# Reading a Binder Surface on TsaE, One Mutant at a Time

The surface to be covered is a shallow patch where one edge of a helix meets neighbouring strands and loops. It mixes greasy side chains with polar ones and with exposed backbone. It belongs to the tRNA threonylcarbamoyladenosine biosynthesis protein TsaE from Holospora, a protein that helps make a modified base in tRNA.

Target sequence: MLLLYLETFLPSKQILLNEVVNEQELKQHAAQYVSLLQNGIPVLLYGEIGVGKTTWVRSLLQTALGKDLRVSSPTFSLMIPYTWNDQTIWHIDLYRLEKNPDRLKSLGIEDYLHHNICLIEWADYLGYLYPETYVRFELQYTSAHQNRILKISWCT

The binder is a small helical protein of 66 residues.

Starting binder sequence: SADPLFINFLADHIMNIVRLRKEEQGLSEAEQAALREQLFREMAELFGDDEEAIAEFRRRLDARVQ

Modelled complex:
């Protein structure tokens, strides 16, 4: 069997979570993943508008920094910083920059990715700027808006 | 083979889950150890038959336990 051989030609993906969740369970999973902030690997968030990406980020940051922390969506501000253990966490939303990786490069996104903890919404806009190692967070509505399919993967 | 960043993340992830469950349910030390072992066995499957990666994962998890 040559499955291992074929895997050396494809991106590696280790599924950490693949569950149907409601909003409360989404928040509980965010708390379980606070260790993502400790290892500095970018977290790339995927999902349609309103599906719960910012809710998950809020729960994650509140677990790490305090339950009373105000967390706003960075859609209009592009980037919002938070200080954690002498490091900077950047919550980034690429929605308003359109799919223009050259523009993202000129804004210095690569420097943030290499030197900071990054939580990036609308990350498919990165194009050729995709980091080699990242955590992929996917959130998708089921047929009923009460529930979502949550998938978290370690990608290399 | 074994990515040290991934192994560190998994070890930290286990410790965080155990801490949250202890806070929520008041787990004894024995219950915490049992949960850590259960999570270790489940996550070790991500390494397949790579015994060196699994041994390194165990070592890094054990180093985090006080």
């Amino acid at each position: 069997m040559l499955l291992l051989y074929l895997e050396t030609f494809l991106p590696s993906k280790q599924i950490l979570l693949n569950e149907v969740v409601n909003e409360q369970e989404l928040k509980q999973h965010a708390a379980q993943y606070v260790s993502l902030l400790q290892n500095g690997i970018p977290v790339l968030l995927y999902g349609e508008i309103g599906v719960g990406k910012t809710t998950w980020v809020r729960s994650l940051l509140q677990t790490a920094l305090g339950k009373d922390l105000r967390v706003s969506s960075p859609t209009f501000s592009l980037m919002i910083p938070y200080t954690w253990n002498d490091q900077t966490i950047w919550h980034i939303d690429l929605y308003r920059l359109e799919k223009n990786p050259d523009r993202l490069k000129s804004l210095g996104i690569e420097d943030y990715l290499h030197h900071n903890i990054c939580l990036i919404e609308w990350a498919d806009y990165l194009g050729y700027l995709y980091p080699e190692t990242y955590v992929r967070f996917e959130l998708q509505y089921t047929s009923a808006h009460q529930n979502r399919i949550l998938k978290i993967s370690w990608c290399t | 083979s074994a990515d040290p960043l991934f192994i560190n993340f998994l070890a930290d992830h286990i410790m965080n889950i155990v801490r949250l469950r202890k806070e929520e349910q008041g787990l004894s030390e024995a219950e915490q150890a049992a949960l850590r072992e259960q999570l270790f066995r489940e996550m070790a499957e991500l390494f397949g038959d790579d015994e060196e990666a699994i041994a390194e994962f165990r070592r890094r998890l054990d180093a985090r336990v006080q």

On the target, the helix supplies Ala31 to Leu36, the strands supply Gln14, Ile15, Leu16 and Trp154, and Ile41 and Thr133 lie in nearby loops. The binder meets them mainly with its first helix. Leu5, Phe6 and Phe9 sit near Trp154, while His13, Asn16, Ile17 and Leu20 run along the target's helix.

Both the structures and the outcomes below come from a computer model; they are plausible, but nobody has tested them at the bench. Each mutant is compared with the reference, meaning the best design so far. A mutant that is predicted to do better becomes the new reference.

## 1. p.Leu5Val

Gain, loss or no change from p.Leu5Val? Residue 5 is near the start of the binder's first helix, where Leu5 rests against the target's Trp154.

A gain, by prediction, and Val5 joins the reference. It keeps the contact with Trp154 and adds one with the target's Ile41. The extra contact between nonpolar side chains is a likely reason.

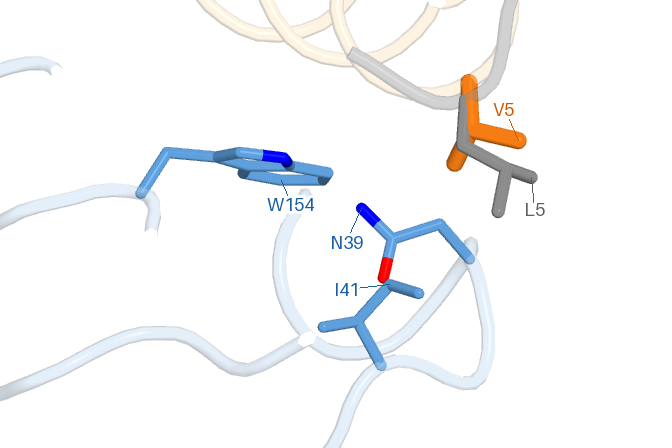
Close-up of p.Leu5Val near the target's Ile41 and Trp154, with the old side chain in gray, the new one in orange and the target's residues in blue. The close-ups each come from a single predicted structure, whose polar contacts are dashed; the discussion ignores those that don't recur across predictions.

## 2. p.Val5Ala and p.Phe9His

I'm planning to introduce p.Val5Ala and p.Phe9His together. What happens to binding? In the reference, Val5 touches the target's Ile41 and Trp154. Phe9, one helical turn along, is buried among Leu16, Tyr33, Ser35, Leu36 and Trp154.

Binding is predicted to decrease sharply, so the reference stays. The model can't place this mutant reliably, which leaves no new contacts to read. Alanine offers less nonpolar surface and histidine is more polar than phenylalanine, so either replacement could weaken a greasy contact. The pair can't be separated here.

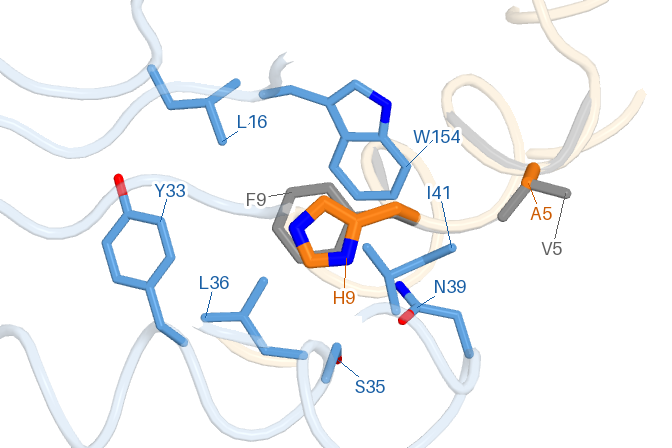
Close-up of p.Val5Ala and p.Phe9His laid onto the earlier design's pose, with the target's Leu16, Tyr33, Leu36, Ile41 and Trp154 among the residues drawn.

## 3. p.Asn16Gln and p.Leu46Phe

Is the p.Asn16Gln and p.Leu46Phe mutant a stronger or weaker binder than the reference? Asn16, in the first helix, hydrogen-bonds to the target's backbone at Ala31 and Gln32. Leu46, in the second helix, only grazes Gln14, Ile15 and Leu16.

Stronger, the model predicts, and both replacements are carried forward. Gln16 keeps the hydrogen bond to the backbone of Ala31, gives up the one at Gln32, and now lies against the side chains of Gln32 and Val34. Phe46 settles firmly on Gln14, Ile15 and Leu16. Larger side chains making fuller contact may explain the gain, but the two replacements share the credit.

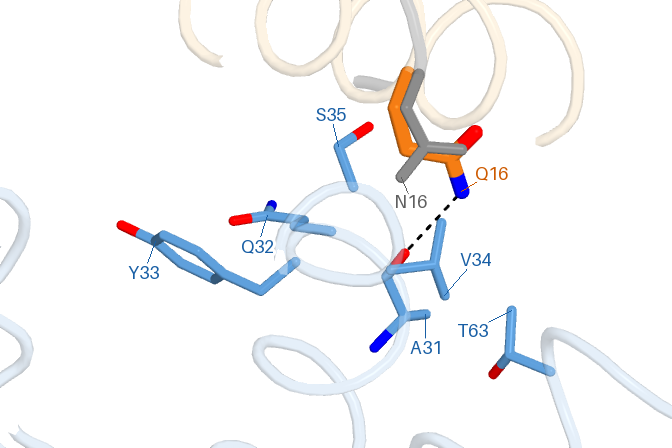
Close-up of p.Asn16Gln beside the target's Ala31, Gln32 and Val34.

## 4. p.Val5Lys and p.Gln16Asn

How would you label the p.Val5Lys and p.Gln16Asn mutant: gain, loss, or neutral with respect to binding? Val5 touches the target's Ile41 and Trp154. Gln16 bonds to the backbone of Ala31 and rests on Gln32 and Val34.

A loss, according to the prediction, so Val5 and Gln16 remain. Lys5 still reaches Ile41 and Trp154, and Asn16 recovers hydrogen bonds to the backbone of both Ala31 and Gln32. However, Asn16 no longer rests on Gln32 or Val34, and the binder's His13 and Ile17 lose their packing against Gln32. This thinner contact along the target's helix is a possible cause, though the lysine may contribute too.

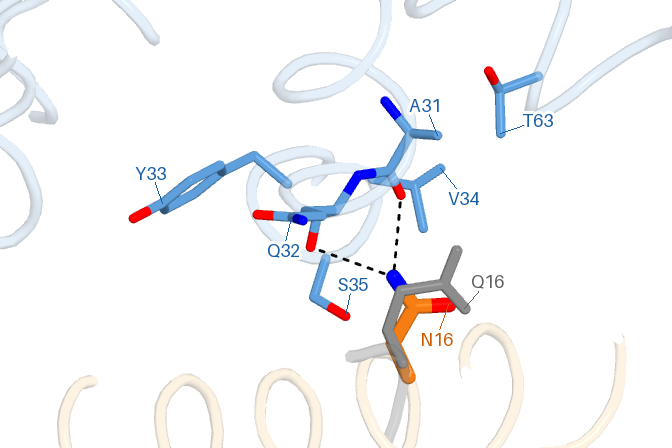
Close-up of p.Gln16Asn beside the target's Ala31, Gln32 and Val34.

## 5. p.Phe6Leu, p.Gln16Glu, p.Leu20Met and p.Phe46Tyr

Is the combination of p.Phe6Leu, p.Gln16Glu, p.Leu20Met and p.Phe46Tyr a neutral change as far as binding goes? Phe6 sits on the target's Gln14, Leu16 and Trp154, and Phe46 on Gln14, Ile15 and Leu16. Gln16 holds Ala31, Gln32 and Val34, while Leu20 covers Ala31 and Gln32.

No, it is predicted to be strongly detrimental, and the reference stands. No dependable pose emerges, so the new contacts are unknown. The set removes an aromatic ring, adds a negative charge and alters two more contact residues. Any of these might matter, and nothing here isolates one.

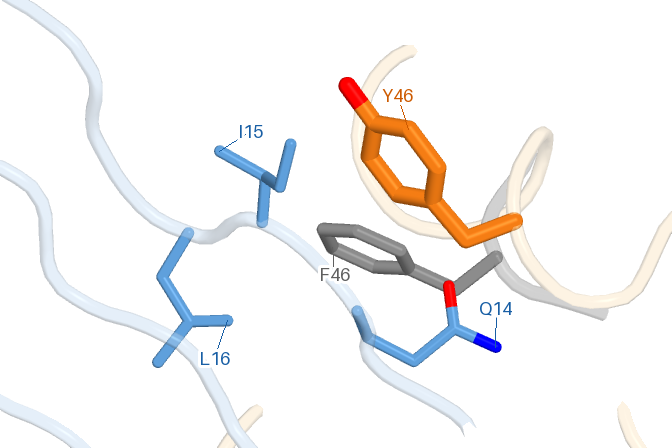
Close-up of p.Phe46Tyr laid onto the earlier design's pose, beside the target's Gln14, Ile15 and Leu16.

## 6. p.Val5Arg and p.Glu45Gln

Gain, loss or no change from p.Val5Arg with p.Glu45Gln? Val5 still touches the target's Ile41 and Trp154. Glu45, in the second helix, has no lasting contact with the target.

A gain is predicted, and Arg5 and Gln45 enter the reference. Arg5 keeps both of the old contacts and adds a hydrogen bond to the target's Thr133. Gln45 still touches nothing on the target, and the binder's Ile17 loses its contact with Gln32. The new polar contact at Thr133 is a reasonable explanation, although the replacements were tried together.

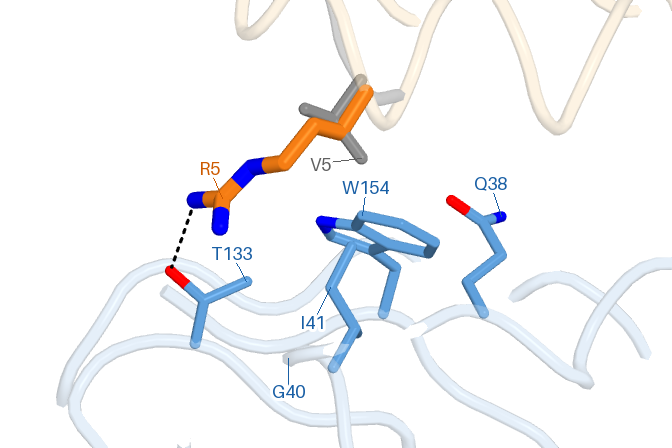
Close-up of p.Val5Arg near the target's Ile41, Thr133 and Trp154.

## 7. p.Phe6Tyr

I'm planning to introduce p.Phe6Tyr on its own. What happens to binding? Phe6 lies against the target's Gln14, Leu16 and Trp154, and the replacement adds a single hydroxyl group to its ring.

Binding is expected to fall a long way, so Phe6 stays. Tyr6 touches the same three target residues, and the only recorded loss is the contact between the binder's Phe46 and Ile15. The contacts alone hardly explain so large a drop. The hydroxyl's polarity may be costly beside Leu16 and Trp154.

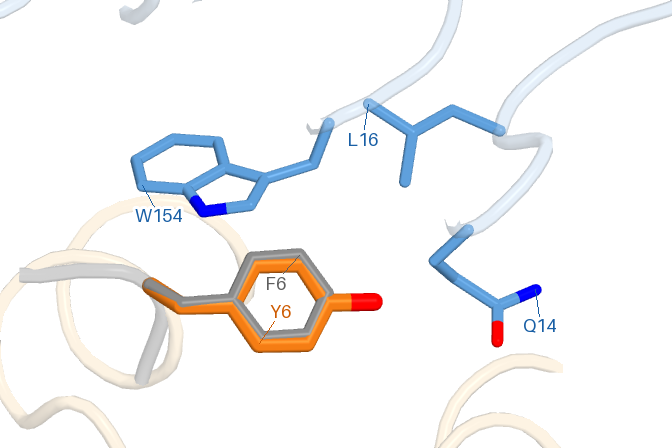
Close-up of p.Phe6Tyr against the target's Gln14, Leu16 and Trp154.

## 8. p.Phe9Met and p.His13Asn

Is the p.Phe9Met and p.His13Asn mutant a stronger or weaker binder than the reference? Phe9 fills the space between the target's Leu16, Tyr33, Ser35, Leu36 and Trp154. His13 hydrogen-bonds to the backbone of Gln32 and rests on Gln32 and Tyr33.

Much weaker, in the model's estimate, and neither replacement is kept. The mutant can't be positioned with confidence. Methionine has no aromatic ring and asparagine is smaller than histidine, so both sites could plausibly lose contact. Their separate effects remain unknown.

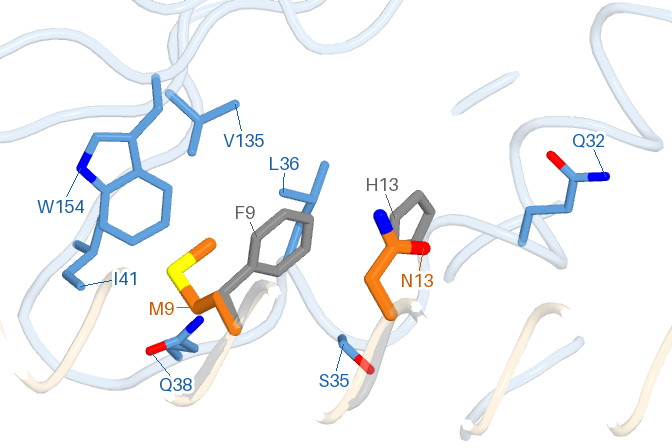
Close-up of p.Phe9Met and p.His13Asn laid onto the earlier design's pose, with the target's Gln32, Ser35, Leu36 and Trp154 among the residues drawn.

## 9. p.Phe6Leu and p.Leu10Met

How would you label the p.Phe6Leu and p.Leu10Met mutant: gain, loss, or neutral with respect to binding? Phe6 covers the target's Gln14, Leu16 and Trp154, while Leu10 just brushes Leu16.

A large loss, by prediction, and the reference is unchanged. Leu6 holds on to Trp154 alone, and Met10 has no lasting target contact. The binder's Arg5 also loses its hydrogen bond to Thr133, while Ile17 regains contact with Gln32. Replacing a broad aromatic ring with a smaller side chain probably uncovers part of the strand surface, but Met10 may share the blame.

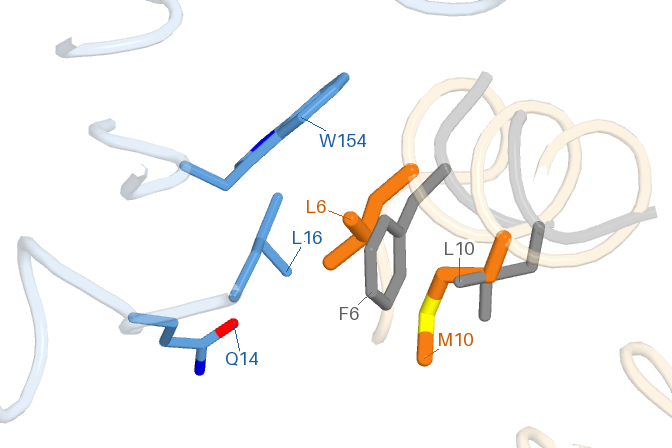
Close-up of p.Phe6Leu and p.Leu10Met near the target's Gln14, Leu16 and Trp154.

## 10. p.Phe6Trp, p.Leu10Ile, p.Leu20Met and p.Phe46Met

Is the set p.Phe6Trp, p.Leu10Ile, p.Leu20Met and p.Phe46Met a neutral change as far as binding goes? Phe6 and Phe46 both cover the target's Gln14 and Leu16, with Phe6 also on Trp154 and Phe46 on Ile15. Leu10 brushes Leu16, and Leu20 rests on Ala31 and Gln32.

No, the prediction is strongly detrimental, and none of the four is adopted. The model finds no trustworthy placement. Tryptophan is larger than phenylalanine and may fit poorly at position 6, but with four replacements at once this is only one possibility.

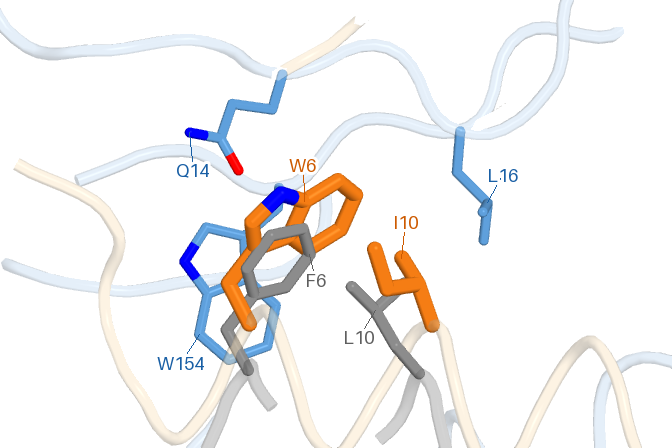
Close-up of p.Phe6Trp and p.Leu10Ile near the target's Gln14, Leu16 and Trp154.

## 11. p.Gln16Asn

Gain, loss or no change from p.Gln16Asn alone? Gln16 bonds to the backbone of the target's Ala31 and lies on Gln32 and Val34.

A loss is predicted, so Gln16 stays. Asn16 hydrogen-bonds to the backbone of both Ala31 and Gln32 but no longer rests on Gln32 or Val34. With nothing else changed, the comparison suggests that glutamine's extra length, and the packing it allows, is worth more here than a second hydrogen bond.

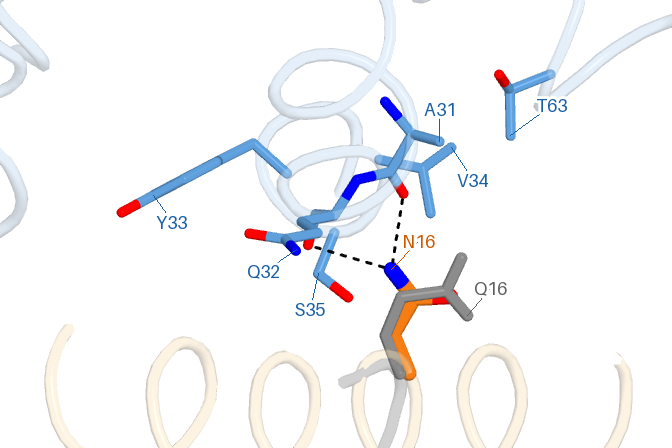
Close-up of p.Gln16Asn in the otherwise unchanged reference, beside the target's Ala31, Gln32 and Val34.

## 12. p.Asp12Gln and p.Phe46Leu

I'm planning to introduce p.Asp12Gln and p.Phe46Leu. What happens to binding? Asp12 only skims the target's Ser35, whereas Phe46 sits firmly on Gln14, Ile15 and Leu16.

Binding is predicted to decrease, and both original residues are retained. Gln12 skims Ser35 just as Asp12 did, while Leu46 has only faint contact with its three former partners. The smaller, nonaromatic side chain at position 46 is the likelier cause, though the pair was not separated.

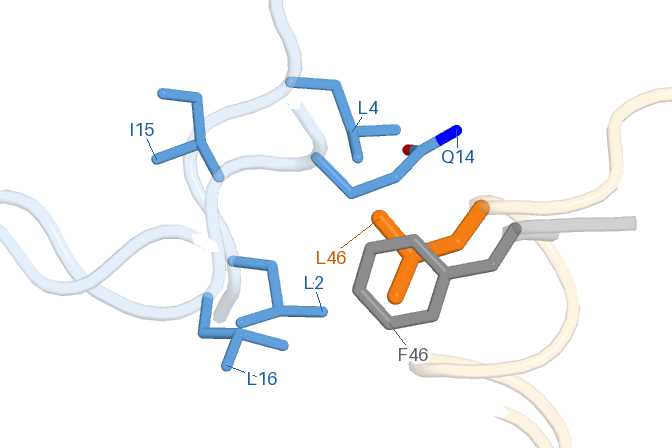
Close-up of p.Phe46Leu near the target's Gln14, Ile15 and Leu16.

## 13. p.Phe6Ala and p.Phe46Tyr

Is the p.Phe6Ala and p.Phe46Tyr mutant a stronger or weaker binder than the reference? Phe6 touches the target's Gln14, Leu16 and Trp154, and Phe46 touches Gln14, Ile15 and Leu16.

Far weaker, the model predicts, and the reference holds. There is no reliable pose to inspect. Alanine removes nearly all of the nonpolar surface at position 6, which could be enough to loosen this end of the binder. What Tyr46 contributes can't be told.

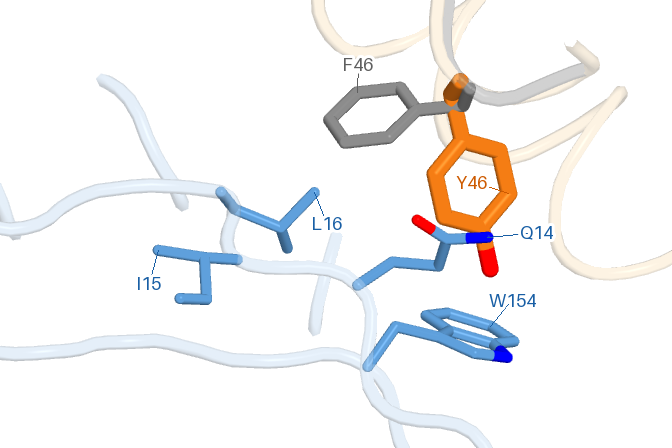
Close-up of p.Phe6Ala's partner replacement, p.Phe46Tyr, laid onto the earlier design's pose, near the target's Gln14, Ile15, Leu16 and Trp154.

## 14. p.Gln16Asn and p.Met43Phe

How would you label the p.Gln16Asn and p.Met43Phe mutant: gain, loss, or neutral with respect to binding? Gln16 holds the target's Ala31, Gln32 and Val34. Met43, in the binder's second helix, has no lasting target contact.

A large loss, by prediction, and neither is kept. Asn16 makes the same two backbone hydrogen bonds as in mutant 11, and Phe43 still touches nothing steadily. Since p.Gln16Asn alone is predicted to cost less, Phe43 probably adds harm. The target contacts don't show how.

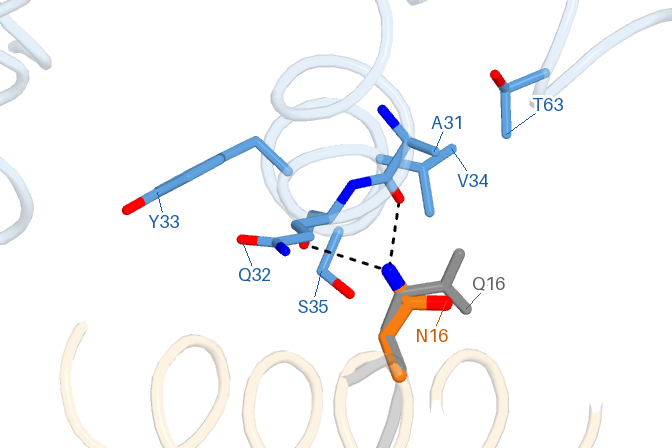
Close-up of p.Gln16Asn, from the mutant that also carries p.Met43Phe, beside the target's Ala31, Gln32 and Val34.

## 15. p.Ile7Leu, p.Glu31Gln, p.Phe46Trp and p.Val65Ala

Is the set p.Ile7Leu, p.Glu31Gln, p.Phe46Trp and p.Val65Ala a neutral change as far as binding goes? Phe46 rests on the target's Gln14, Ile15 and Leu16. Ile7, Glu31 and Val65, one in each of the binder's three helices, have no lasting target contact.

No, it is predicted to be beneficial, and all four replacements join the reference. Trp46 covers Gln14 and Leu16 but not Ile15, and the binder's Ile17 regains contact with Gln32. The other three new residues still don't touch the target. A large aromatic side chain evidently remains acceptable at position 46 in the model, but the contacts don't reveal which replacement brings the gain.

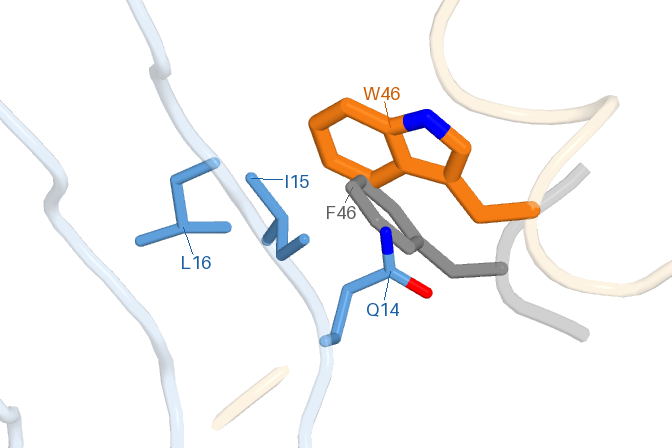
Close-up of p.Phe46Trp near the target's Gln14, Ile15 and Leu16.

## 16. p.Ile17Glu

Gain, loss or no change from p.Ile17Glu? Ile17, in the first helix, rests against the target's Gln32.

A heavy loss is predicted, so Ile17 stays. Glu17 forms a hydrogen bond with Gln32, yet the binder's neighbouring Gln16 loses its contact with Val34. Exchanging a nonpolar side chain for a charged one probably costs more than the hydrogen bond returns.

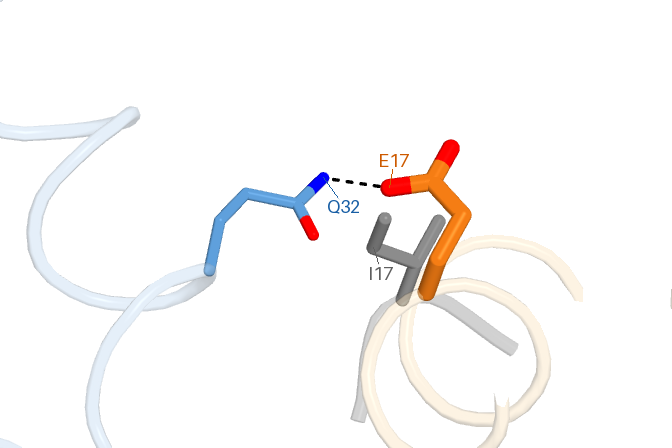
Close-up of p.Ile17Glu beside the target's Gln32.

## 17. p.Phe6Tyr, p.Phe9Tyr, p.Leu10Met and p.Ile17Val

I'm planning to introduce p.Phe6Tyr, p.Phe9Tyr, p.Leu10Met and p.Ile17Val. What happens to binding? Phe6 and Phe9 share the target's Leu16 and Trp154; Phe6 also meets Gln14, and Phe9 meets Tyr33, Ser35 and Leu36. Leu10 brushes Leu16, and Ile17 rests on Gln32.

Binding is predicted to drop steeply, and the reference is unchanged. The mutant has no dependable pose. Because p.Phe6Tyr alone was already predicted to be very costly, it could account for much of the fall, leaving the other three unresolved.

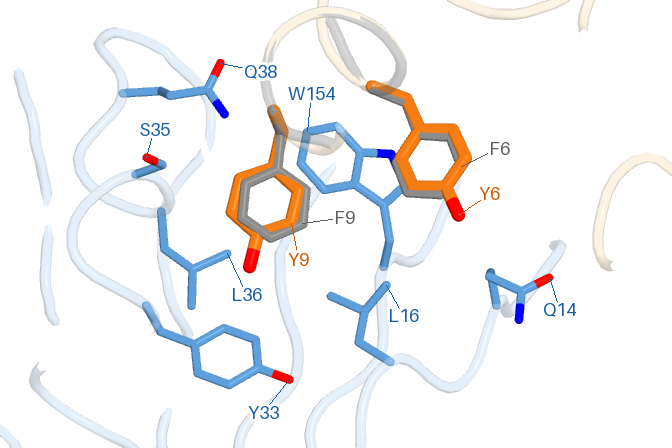
Close-up of p.Phe6Tyr and p.Phe9Tyr laid onto the earlier design's pose, with the target's Gln14, Leu16, Tyr33, Leu36 and Trp154 among the residues drawn.

## 18. p.Leu10Phe and p.Asp12Tyr

Is the p.Leu10Phe and p.Asp12Tyr mutant a stronger or weaker binder than the reference? Both old residues sit at the edge of the contact: Leu10 brushes the target's Leu16, and Asp12 skims Ser35.

Much weaker, by the model's reckoning, and neither is adopted. Again, no pose can be trusted. Two bulky aromatic residues may crowd positions that had only light contact, though which one matters more is unknown.

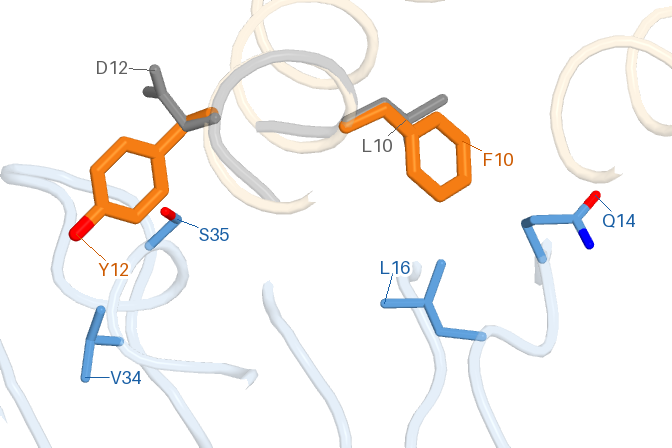
Close-up of p.Leu10Phe and p.Asp12Tyr laid onto the earlier design's pose, near the target's Gln14, Leu16, Val34 and Ser35.

## The best design

The overall best is mutant 15, predicted to bind far better than the starting design. It carries Arg5, Leu7, Gln16, Gln31, Gln45, Trp46 and Ala65.

Final binder sequence: SADPRFLNFLADHIMQIVRLRKEEQGLSEAQQAALREQLFREMAQWFGDDEEAIAEFRRRLDARAQ

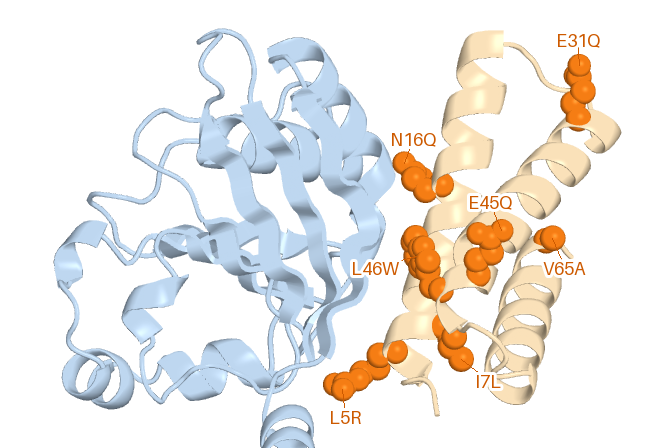
The whole final complex, with the target in pale blue, the binder in pale orange and the side chains that differ from the start as orange spheres.

## What this target wants from a binder

The predictions favor a first helix that places aromatic rings on the target's strands and a mix of polar and nonpolar side chains along its helix. Phe6 is the clearest requirement: tyrosine alone is predicted to be very costly, and leucine, tryptophan and alanine appear only in mutants that fare badly. Phe9 looks similarly important, but histidine, methionine and tyrosine were tried there only alongside other replacements.

At position 16, choose glutamine over asparagine, a preference tested in isolation. Position 17 should stay nonpolar, since glutamate alone is predicted to be very harmful. Keeping His13 and Leu20 is sensible, though their replacements were never tested alone.

Position 5 is more flexible. Valine is predicted to beat leucine, and arginine, which can also reach Thr133, does better still in company with Gln45. Position 46 seems to want a large aromatic side chain: phenylalanine and tryptophan appear in improved mutants, while leucine, methionine and tyrosine appear in weaker ones, always with other changes.

Avoid adding polarity or charge to the greasy contacts, and avoid trading packing for one more hydrogen bond. Be wary of bulky aromatics at positions 10 and 12. Finally, don't assume that residues away from the target are free to change: the result with Phe43 suggests otherwise.